Engineer: The target is Golgi-associated plant pathogenesis-related protein 1, from Rhabditida.

Target sequence: MISPEQDDEDDSFEQQFLQAHNEYRKKHGVPELTLNQELSEQAKNWAEKLATRQYMAYCELNVLGIGENITFFPAHMKAQEIVDYWYNEHKKYEFETPGWQTGTNYFTQIIWRSTKEIGVGRKIMPAAECENGSLKLAKPQQNGTTIGEDKQIVVAFYRPAGNSNRAGQFALNVQKPINNH

Starting minibinder sequence: MPEEVEKALAEFEERLYQELRNKPLTEERFKRAERELRAYLKRKVPGFYADDHMISLSVRAMFRLIAQRKAEEQ

Folding the sequences together gives this model.
């Protein structure tokens, strides 16, 4: 049974996650996403599996048209900070040569014009469970985490999936920011 | 993330794609890629240490991209 406080925190997280996406999508002139509850339930279930080190599930299934962004970071990171972290890959993306560019796919998925829906889920991993759950963090400060700090795995699912490198798809779906502000 | 690490990840990803493009993506190959990525990062960025979760999630992201590339080449 999930406590009421946990439920309210997750609902707030989902809404903030959606809002952060839609703020960036507005900057790029693309339509807003809508939050899909079923997709969020799938993302939450997936985060739980990843926390138990079941990393391979759904790798072969990504051709089913669902995009995925995943973060493992300190539990204190808020939804906006996570989306900002993903969006900051825009600094490496060259709009004049559209396509797959290493280290930019989190950004391009956020603003992918044709994507309509997002689901988000997470698993909070208390520091004690991380040690007992066979996770071992030797130098977490290099990835923004510290030993003895609670962690989280955050999963975002996107439908239809972005990041298709078929001819014209990146140019159509990944557009420069509009300069109206 | 240090720029050297991002460059090393990009290089590893491309090599992994070339190795696996004509092979099924399996748990055994995933576990091998995890070991290989850790060794590669130690060699290319000696002062950097990635925890096991970072390694595994990086390999997962690479596997999903490889699967997508393979599907789009069909």
């Amino acid at each position: 049974m999930i406590s009421p406080e946990q439920d309210d925190e997750d609902d707030s997280f989902e809404q903030q996650f959606l809002q952060a996406h839609n703020e960036y999508r507005k900057k790029h002139g693309v339509p807003e996403l809508t939050l899909n509850q079923e997709l969020s339930e799938q993302a939450k279930n997936w985060a739980e599996k990843l926390a138990t080190r079941q990393y391979m599930a759904y790798c072969e299934l990504n051709v089913l048209g669902i995009g995925e962004n995943i973060t493992f970071f300190p539990a204190h990171m808020k939804a906006q900070e996570i989306v900002d972290y993903w969006y900051n890959e825009h600094k490496k993306y060259e709009f004049e040569t559209p396509g797959w560019q290493t280290g930019t796919n989190y950004f391009t998925q956020i603003i992918w014009r044709s994507t309509k829906e997002i689901g988000v889920g997470r698993k909070i991993m208390p520091a004690a469970e991380c040690e007992n759950g066979s996770l071992k963090l030797a130098k977490p400060q290099q990835n923004g985490t510290t030993i003895g700090e609670d962690k989280q795995i955050v999963v975002a699912f996107y439908r239809p999936a972005g990041n298709s490198n078929r001819a014209g798809q990146f140019a159509l779906n990944v557009q420069k920011p509009i300069n109206n502000h | 993330m240090p720029e050297e690490v991002e460059k090393a990840l990009a290089e590893f990803e491309e090599r992994l794609y070339q190795e696996l493009r004509n092979k099924p993506l399996t748990e055994e190959r995933f576990k091998r890629a995890e070991r290989e990525l850790r060794a590669y990062l130690k060699r290319k960025v000696p002062g950097f240490y990635a925890d096991d979760h970072m390694i595994s999630l990086s390999v997962r992201a690479m596997f999903r991209l490889i699967a997508q590339r393979k599907a789009e080449e069909q």

Analyst: All structures and binding effects here are computed predictions, not measurements.

Engineer: What does E to Q at position 6, in the binder's first helix, do?

Analyst: Predicted binding is about the same, so the starting design stays. E6 forms a salt bridge with target K92. Neutral glutamine instead hydrogen-bonds to target N88 and the backbone of Y85, and the binder shifts, trading other contacts too. The salt bridge appears replaceable.

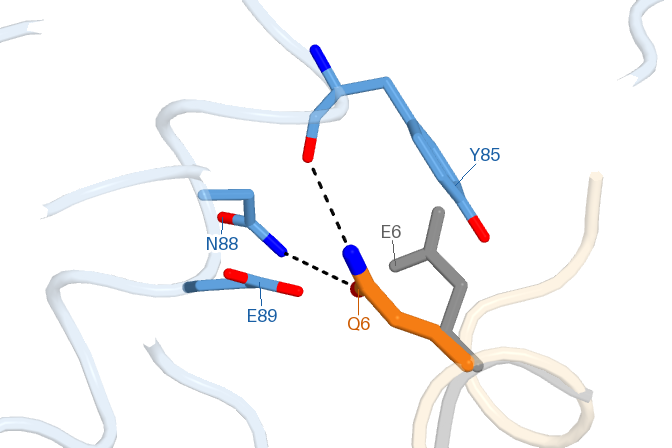
E to Q at position 6, with the old binder overlaid on the new pose, the old side chain in gray, the new in orange, and target Y85, N88 and E89 in blue. Dashes in these pictures mark polar contacts in a single prediction; the discussion ignores those that don't recur across predictions.

Engineer: How about Y to V at position 49 with R to Y at position 60?

Analyst: This candidate scores above the start and becomes the best design so far. Position 49, in a binder loop, has no lasting target contact either way. In helix 3, R60 forms a salt bridge with target E68. Tyrosine instead hydrogen-bonds to target W46 and E68 and nestles among W46, L50, Y58 and I70. An aromatic ring plausibly suits that largely hydrophobic patch, though neither mutation is tested alone.

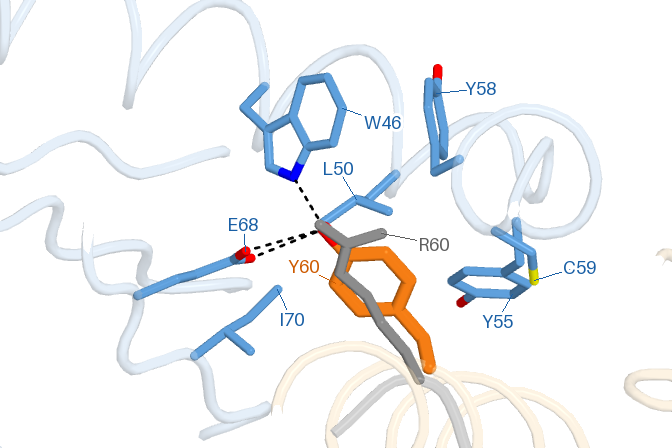
R to Y at position 60, among target W46, L50, Y55, Y58, C59, E68 and I70.

Engineer: Keeping both, what happens with L to R at position 65?

Analyst: Predicted binding is stronger, and the mutation is carried forward. Leucine on helix 3 rests against target W100; arginine keeps that contact and also reaches target N105. Nearby, binder Q68 and E72 gain hydrogen bonds to the target backbone at N163 and N165. Arginine probably fits because its long chain can lie along tryptophan while its tip meets polar surroundings.

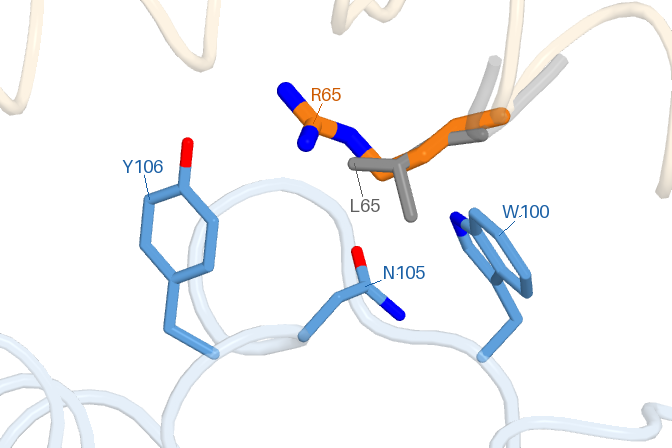
L to R at position 65, beside target W100, N105 and Y106.

Engineer: And its neighbor, R to K at position 64?

Analyst: That is predicted to diminish binding, so R64 stays. Both side chains form a salt bridge with target E68, and the only contact lost is a distant one, between binder E14 and target T102. The contacts don't really explain the drop, but positive charge alone seems insufficient here.

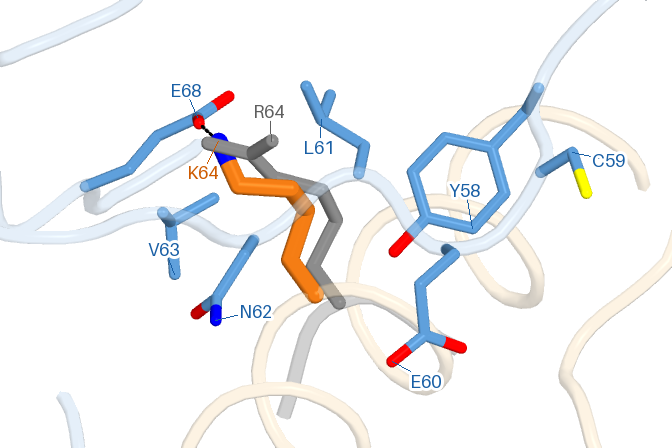
R to K at position 64, near target Y58, C59, N62 and E68.

Engineer: What about L to S at position 25 together with R to H at position 64?

Analyst: The pair scores below the best design so far and is dropped. Neither residue at loop position 25 engages the target steadily. Histidine, shorter than arginine and mostly neutral, loses the salt bridge and only grazes target N62 and E68. That is a likely cost, although the serine could also affect the binder's own fold.

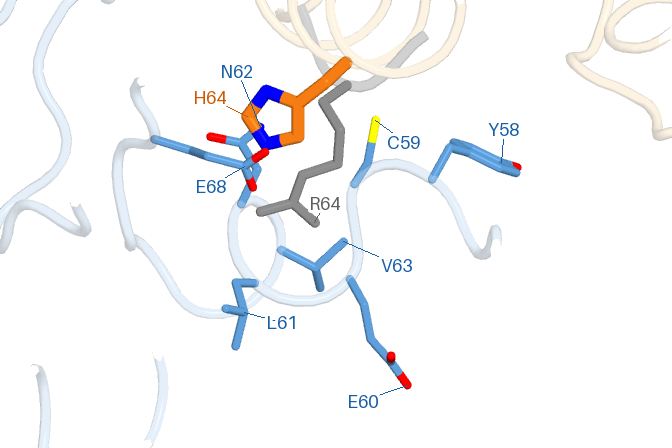
R to H at position 64, with target Y58, N62, V63 and E68.

Engineer: Suppose we combine E to L at position 6 and S to D at position 56.

Analyst: Predicted binding is weaker, and neither is kept. In the best design so far, E6 hydrogen-bonds to target Y85, which leucine's side chain cannot do. On helix 3, S56 sits against target Y55, whereas aspartate hardly meets it. A charged group may be unwelcome beside that ring, but the two effects can't be separated.

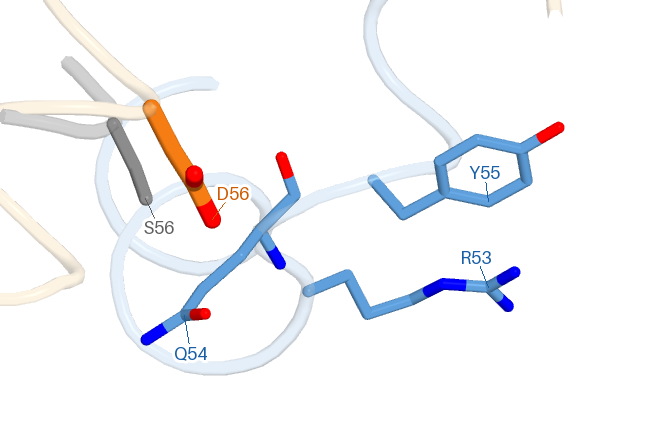
S to D at position 56, next to target R53, Q54 and Y55.

Engineer: How does A to N at position 61 fare?

Analyst: It is predicted to boost binding and joins the best design so far. Alanine on helix 3 merely brushes target Y106. Asparagine hydrogen-bonds to the backbone of I70, in a target strand, so its short amide seems well placed to satisfy an available backbone group. Farther away, binder E6 regains its salt bridge with target K92.

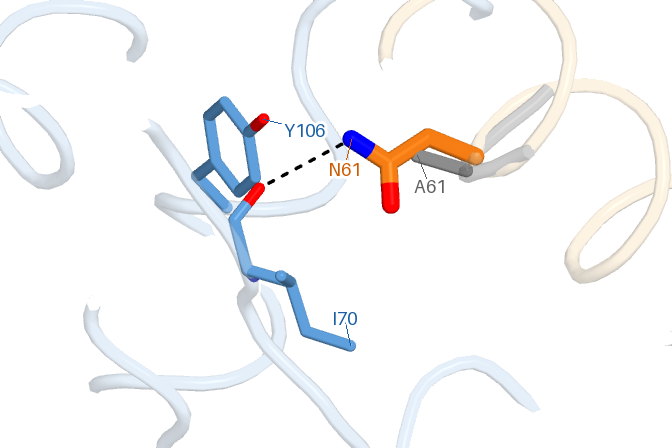
A to N at position 61, with target I70 and Y106.

Engineer: With N61 in place, what does L to R at position 57 give?

Analyst: It scores far below the best design so far, so leucine stays. L57, on helix 3, lies against target Y55, I70, T71 and F72, a mostly nonpolar surface. With arginine, the prediction yields no reliable placement, so its contacts can't be described. Presumably a long, charged side chain is hard to bury there.

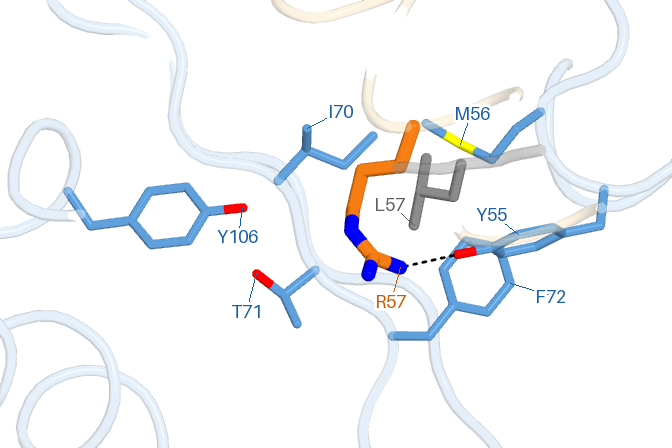
L to R at position 57, with target Y55, I70, T71, F72 and Y106.

Engineer: What if we make N to E at position 61?

Analyst: Predicted binding is much weaker, and N61 is retained. Glutamate gives up the bond to the target's I70 backbone for one to Y106. The binder moves, and its E13 and E14 lose contact with target T102. Glutamate is longer, charged and lacks asparagine's hydrogen-bond donor, any of which might spoil the fit against the strand.

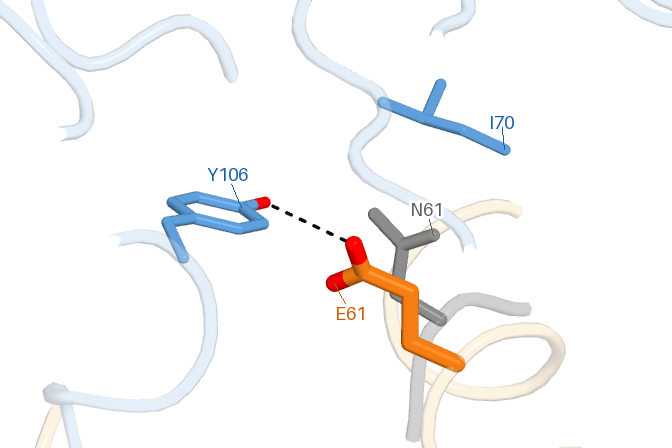
N to E at position 61, alongside target I70 and Y106.

Engineer: And L to K at position 57?

Analyst: Lysine is predicted to diminish binding greatly and is not adopted. It exchanges leucine's hydrophobic contacts for a hydrogen bond to target Y106. The binder repositions, gaining a salt bridge from its D52 to target R53 but losing helix 1 contacts with target T102. Together with the arginine result, this suggests that position 57 needs a nonpolar side chain.

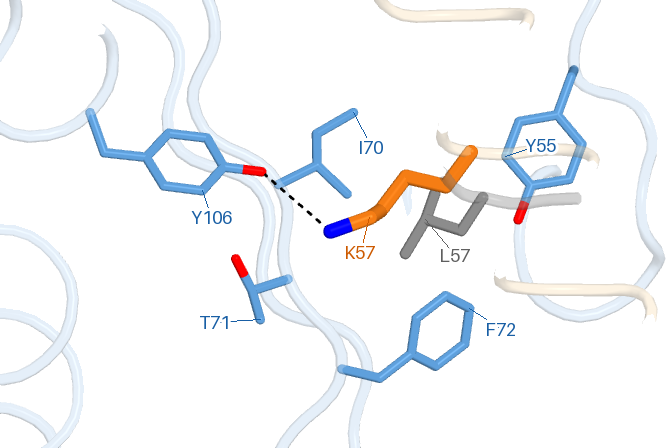
L to K at position 57, near target Y55, I70, T71, F72 and Y106.

Engineer: Consider H to M at position 53 plus A to L at position 71.

Analyst: This candidate scores below the best design so far, and both helix 3 mutations are set aside. H53 touches target R53 and F72; methionine keeps those and adds A51 and M125. Binder A71 has no stable partner, and leucine there just skims target V63. The added contacts don't account for the decline, and either mutation could be responsible.

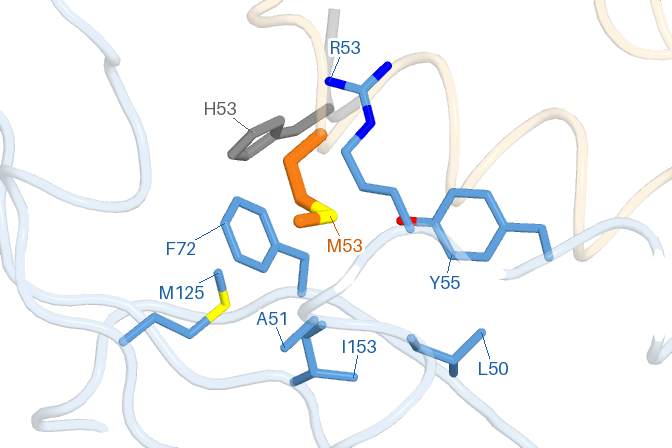
H to M at position 53, among target A51, R53, F72 and M125.

Engineer: Over in helix 2, what comes of E to Y at position 27?

Analyst: Predicted binding is far weaker, so glutamate remains. E27 leans on target M56, while tyrosine finds no consistent contact, and binder Y60 also loses touch with target L50. E27 has no salt bridge to the target to lose, so the bulky ring may instead be disturbing the local fit.

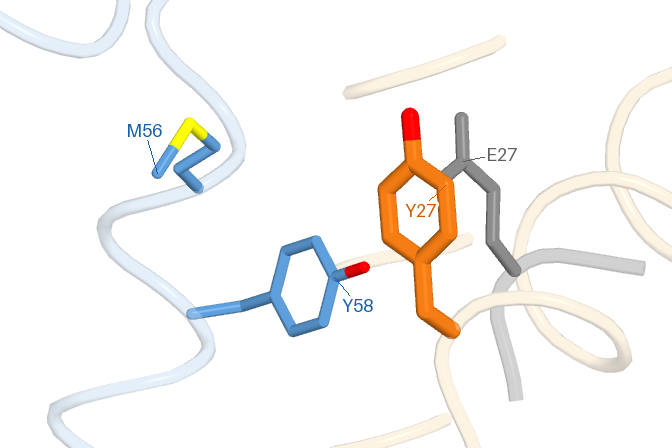
E to Y at position 27, beside target M56 and Y58.

Engineer: How about M to N at position 54 with N to Q at position 61?

Analyst: Together they are predicted to diminish binding sharply, and neither goes forward. Binder M54 has no persistent target contact, and asparagine there scarcely reaches target F72. Q61 keeps the bond to the target's I70 backbone and adds one to Y106, yet the binder shifts and its E13 and E14 let go of target T102. Glutamate causes the same losses, which hints that extra length at 61 is the trouble, though position 54 may contribute.

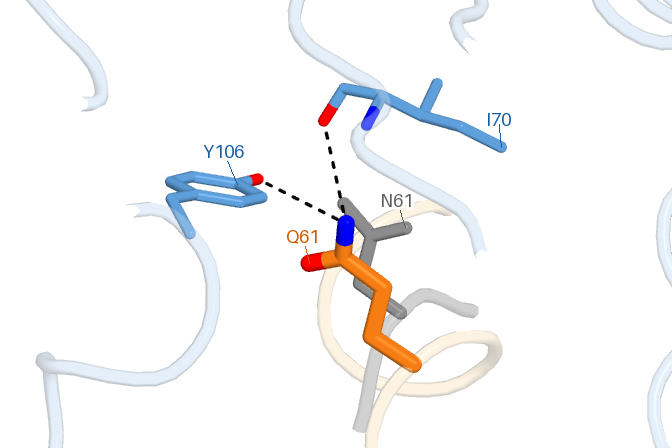
N to Q at position 61, with target I70 and Y106.

Engineer: What does H to Q at position 53 do by itself?

Analyst: It scores about level with the best design so far, which keeps H53. Glutamine preserves the contacts with target R53 and F72 and adds hydrogen bonds to target K151 and the A51 backbone. Binder D51 also forms a salt bridge with that lysine. These polar gains may only repay the cost of displacing water.

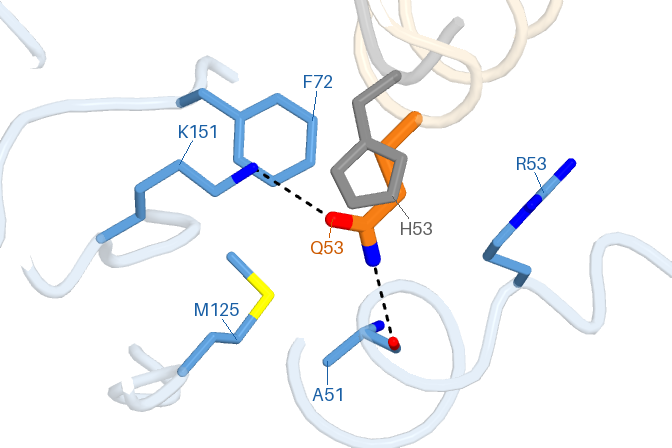
H to Q at position 53, near target A51, R53, F72 and K151.

Engineer: And S to I at position 56?

Analyst: Predicted binding is much weaker, so serine stays. Both residues contact target Y55, but with isoleucine present, binder L57 loses its own contact with that ring, and binder E14 loses its hydrogen bond to target T102. The branched side chain may crowd this spot. A preference for something small would also fit the earlier candidate containing aspartate.

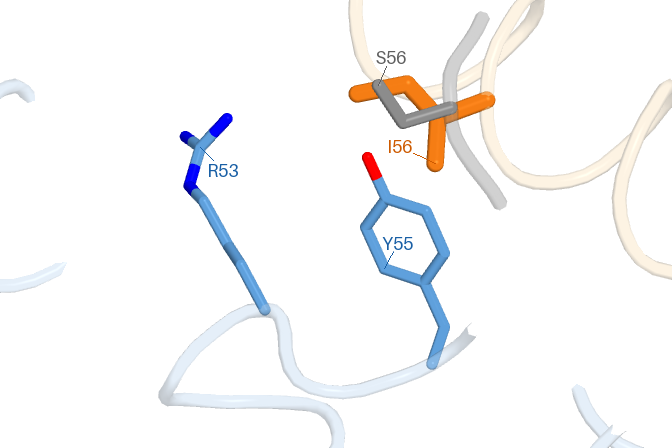
S to I at position 56, next to target R53 and Y55.

Engineer: What is the effect of H to F at position 53?

Analyst: Predicted binding is essentially unchanged, and histidine is again retained. Phenylalanine extends beyond target R53 and F72 to L50, A51, M125 and I153, as a hydrophobic ring might. Elsewhere, contacts are both gained and lost, with binder F63 parting from target C59. As with glutamine, more contact at this position brings no clear advantage.

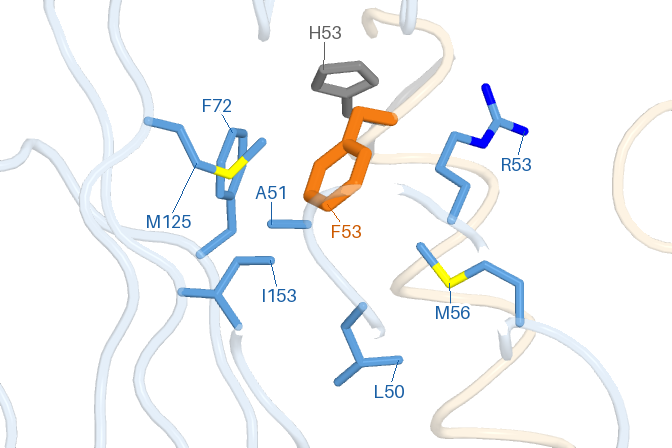
H to F at position 53, among target L50, A51, R53, F72, M125 and I153.

Engineer: What about E to G at position 27 combined with R to M at position 64?

Analyst: The candidate scores far below the best design so far and is discarded. Glycine loses the contact with target M56 and only brushes Y58. Methionine rests on target Y58 but cannot form the salt bridge with E68. The pose changes, and binder Y60 again separates from target L50. Glycine may also loosen helix 2, but neither mutation's share is isolated.

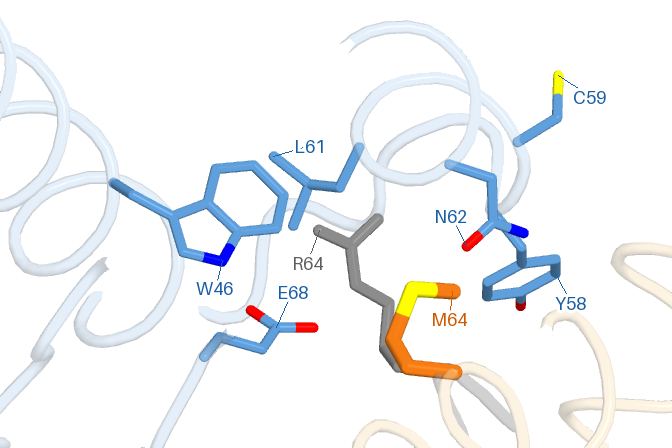
R to M at position 64, with target W46, Y58, C59, N62 and E68.

Engineer: Which design comes out best overall?

Analyst: The one carrying Y to V at position 49, R to Y at position 60, A to N at position 61 and L to R at position 65. It scores far above the start, and its interface is predicted with confidence.

Final sequence: MPEEVEKALAEFEERLYQELRNKPLTEERFKRAERELRAYLKRKVPGFVADDHMISLSVYNMFRRIAQRKAEEQ

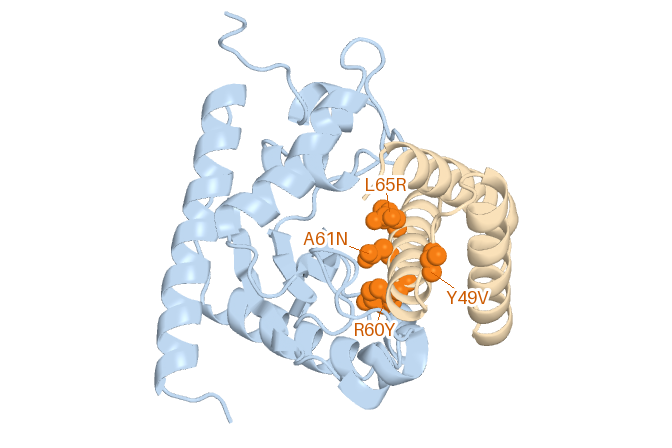
The whole final complex, with the target in pale blue, the binder in pale orange and the side chains that differ from the start as orange spheres.

Engineer: So what does this target want from a binder?

Analyst: The predictions favor an interface carried by binder helix 3. At its center are a nonpolar L57 against target Y55, I70 and F72, and an aromatic Y60 beside target W46, L50 and Y58, although that tyrosine is only introduced alongside V49. Around them, they favor a small serine at 56, a short amide at 61 for the target's I70 backbone, arginine at 64 for target E68, and arginine at 65 for target W100 and N105. Support comes from binder E27 on target M56 and from helix 1 on target T102.

They disfavor positive charge at 57, bulk at 56, side chains longer than asparagine at 61, and the replacements tried for E27 and R64, even lysine for arginine. Binder position 6 tolerates glutamine, and 53 tolerates glutamine or phenylalanine, without a predicted gain. Extra contacts appear to matter less than a fit that keeps the rest of the interface in place.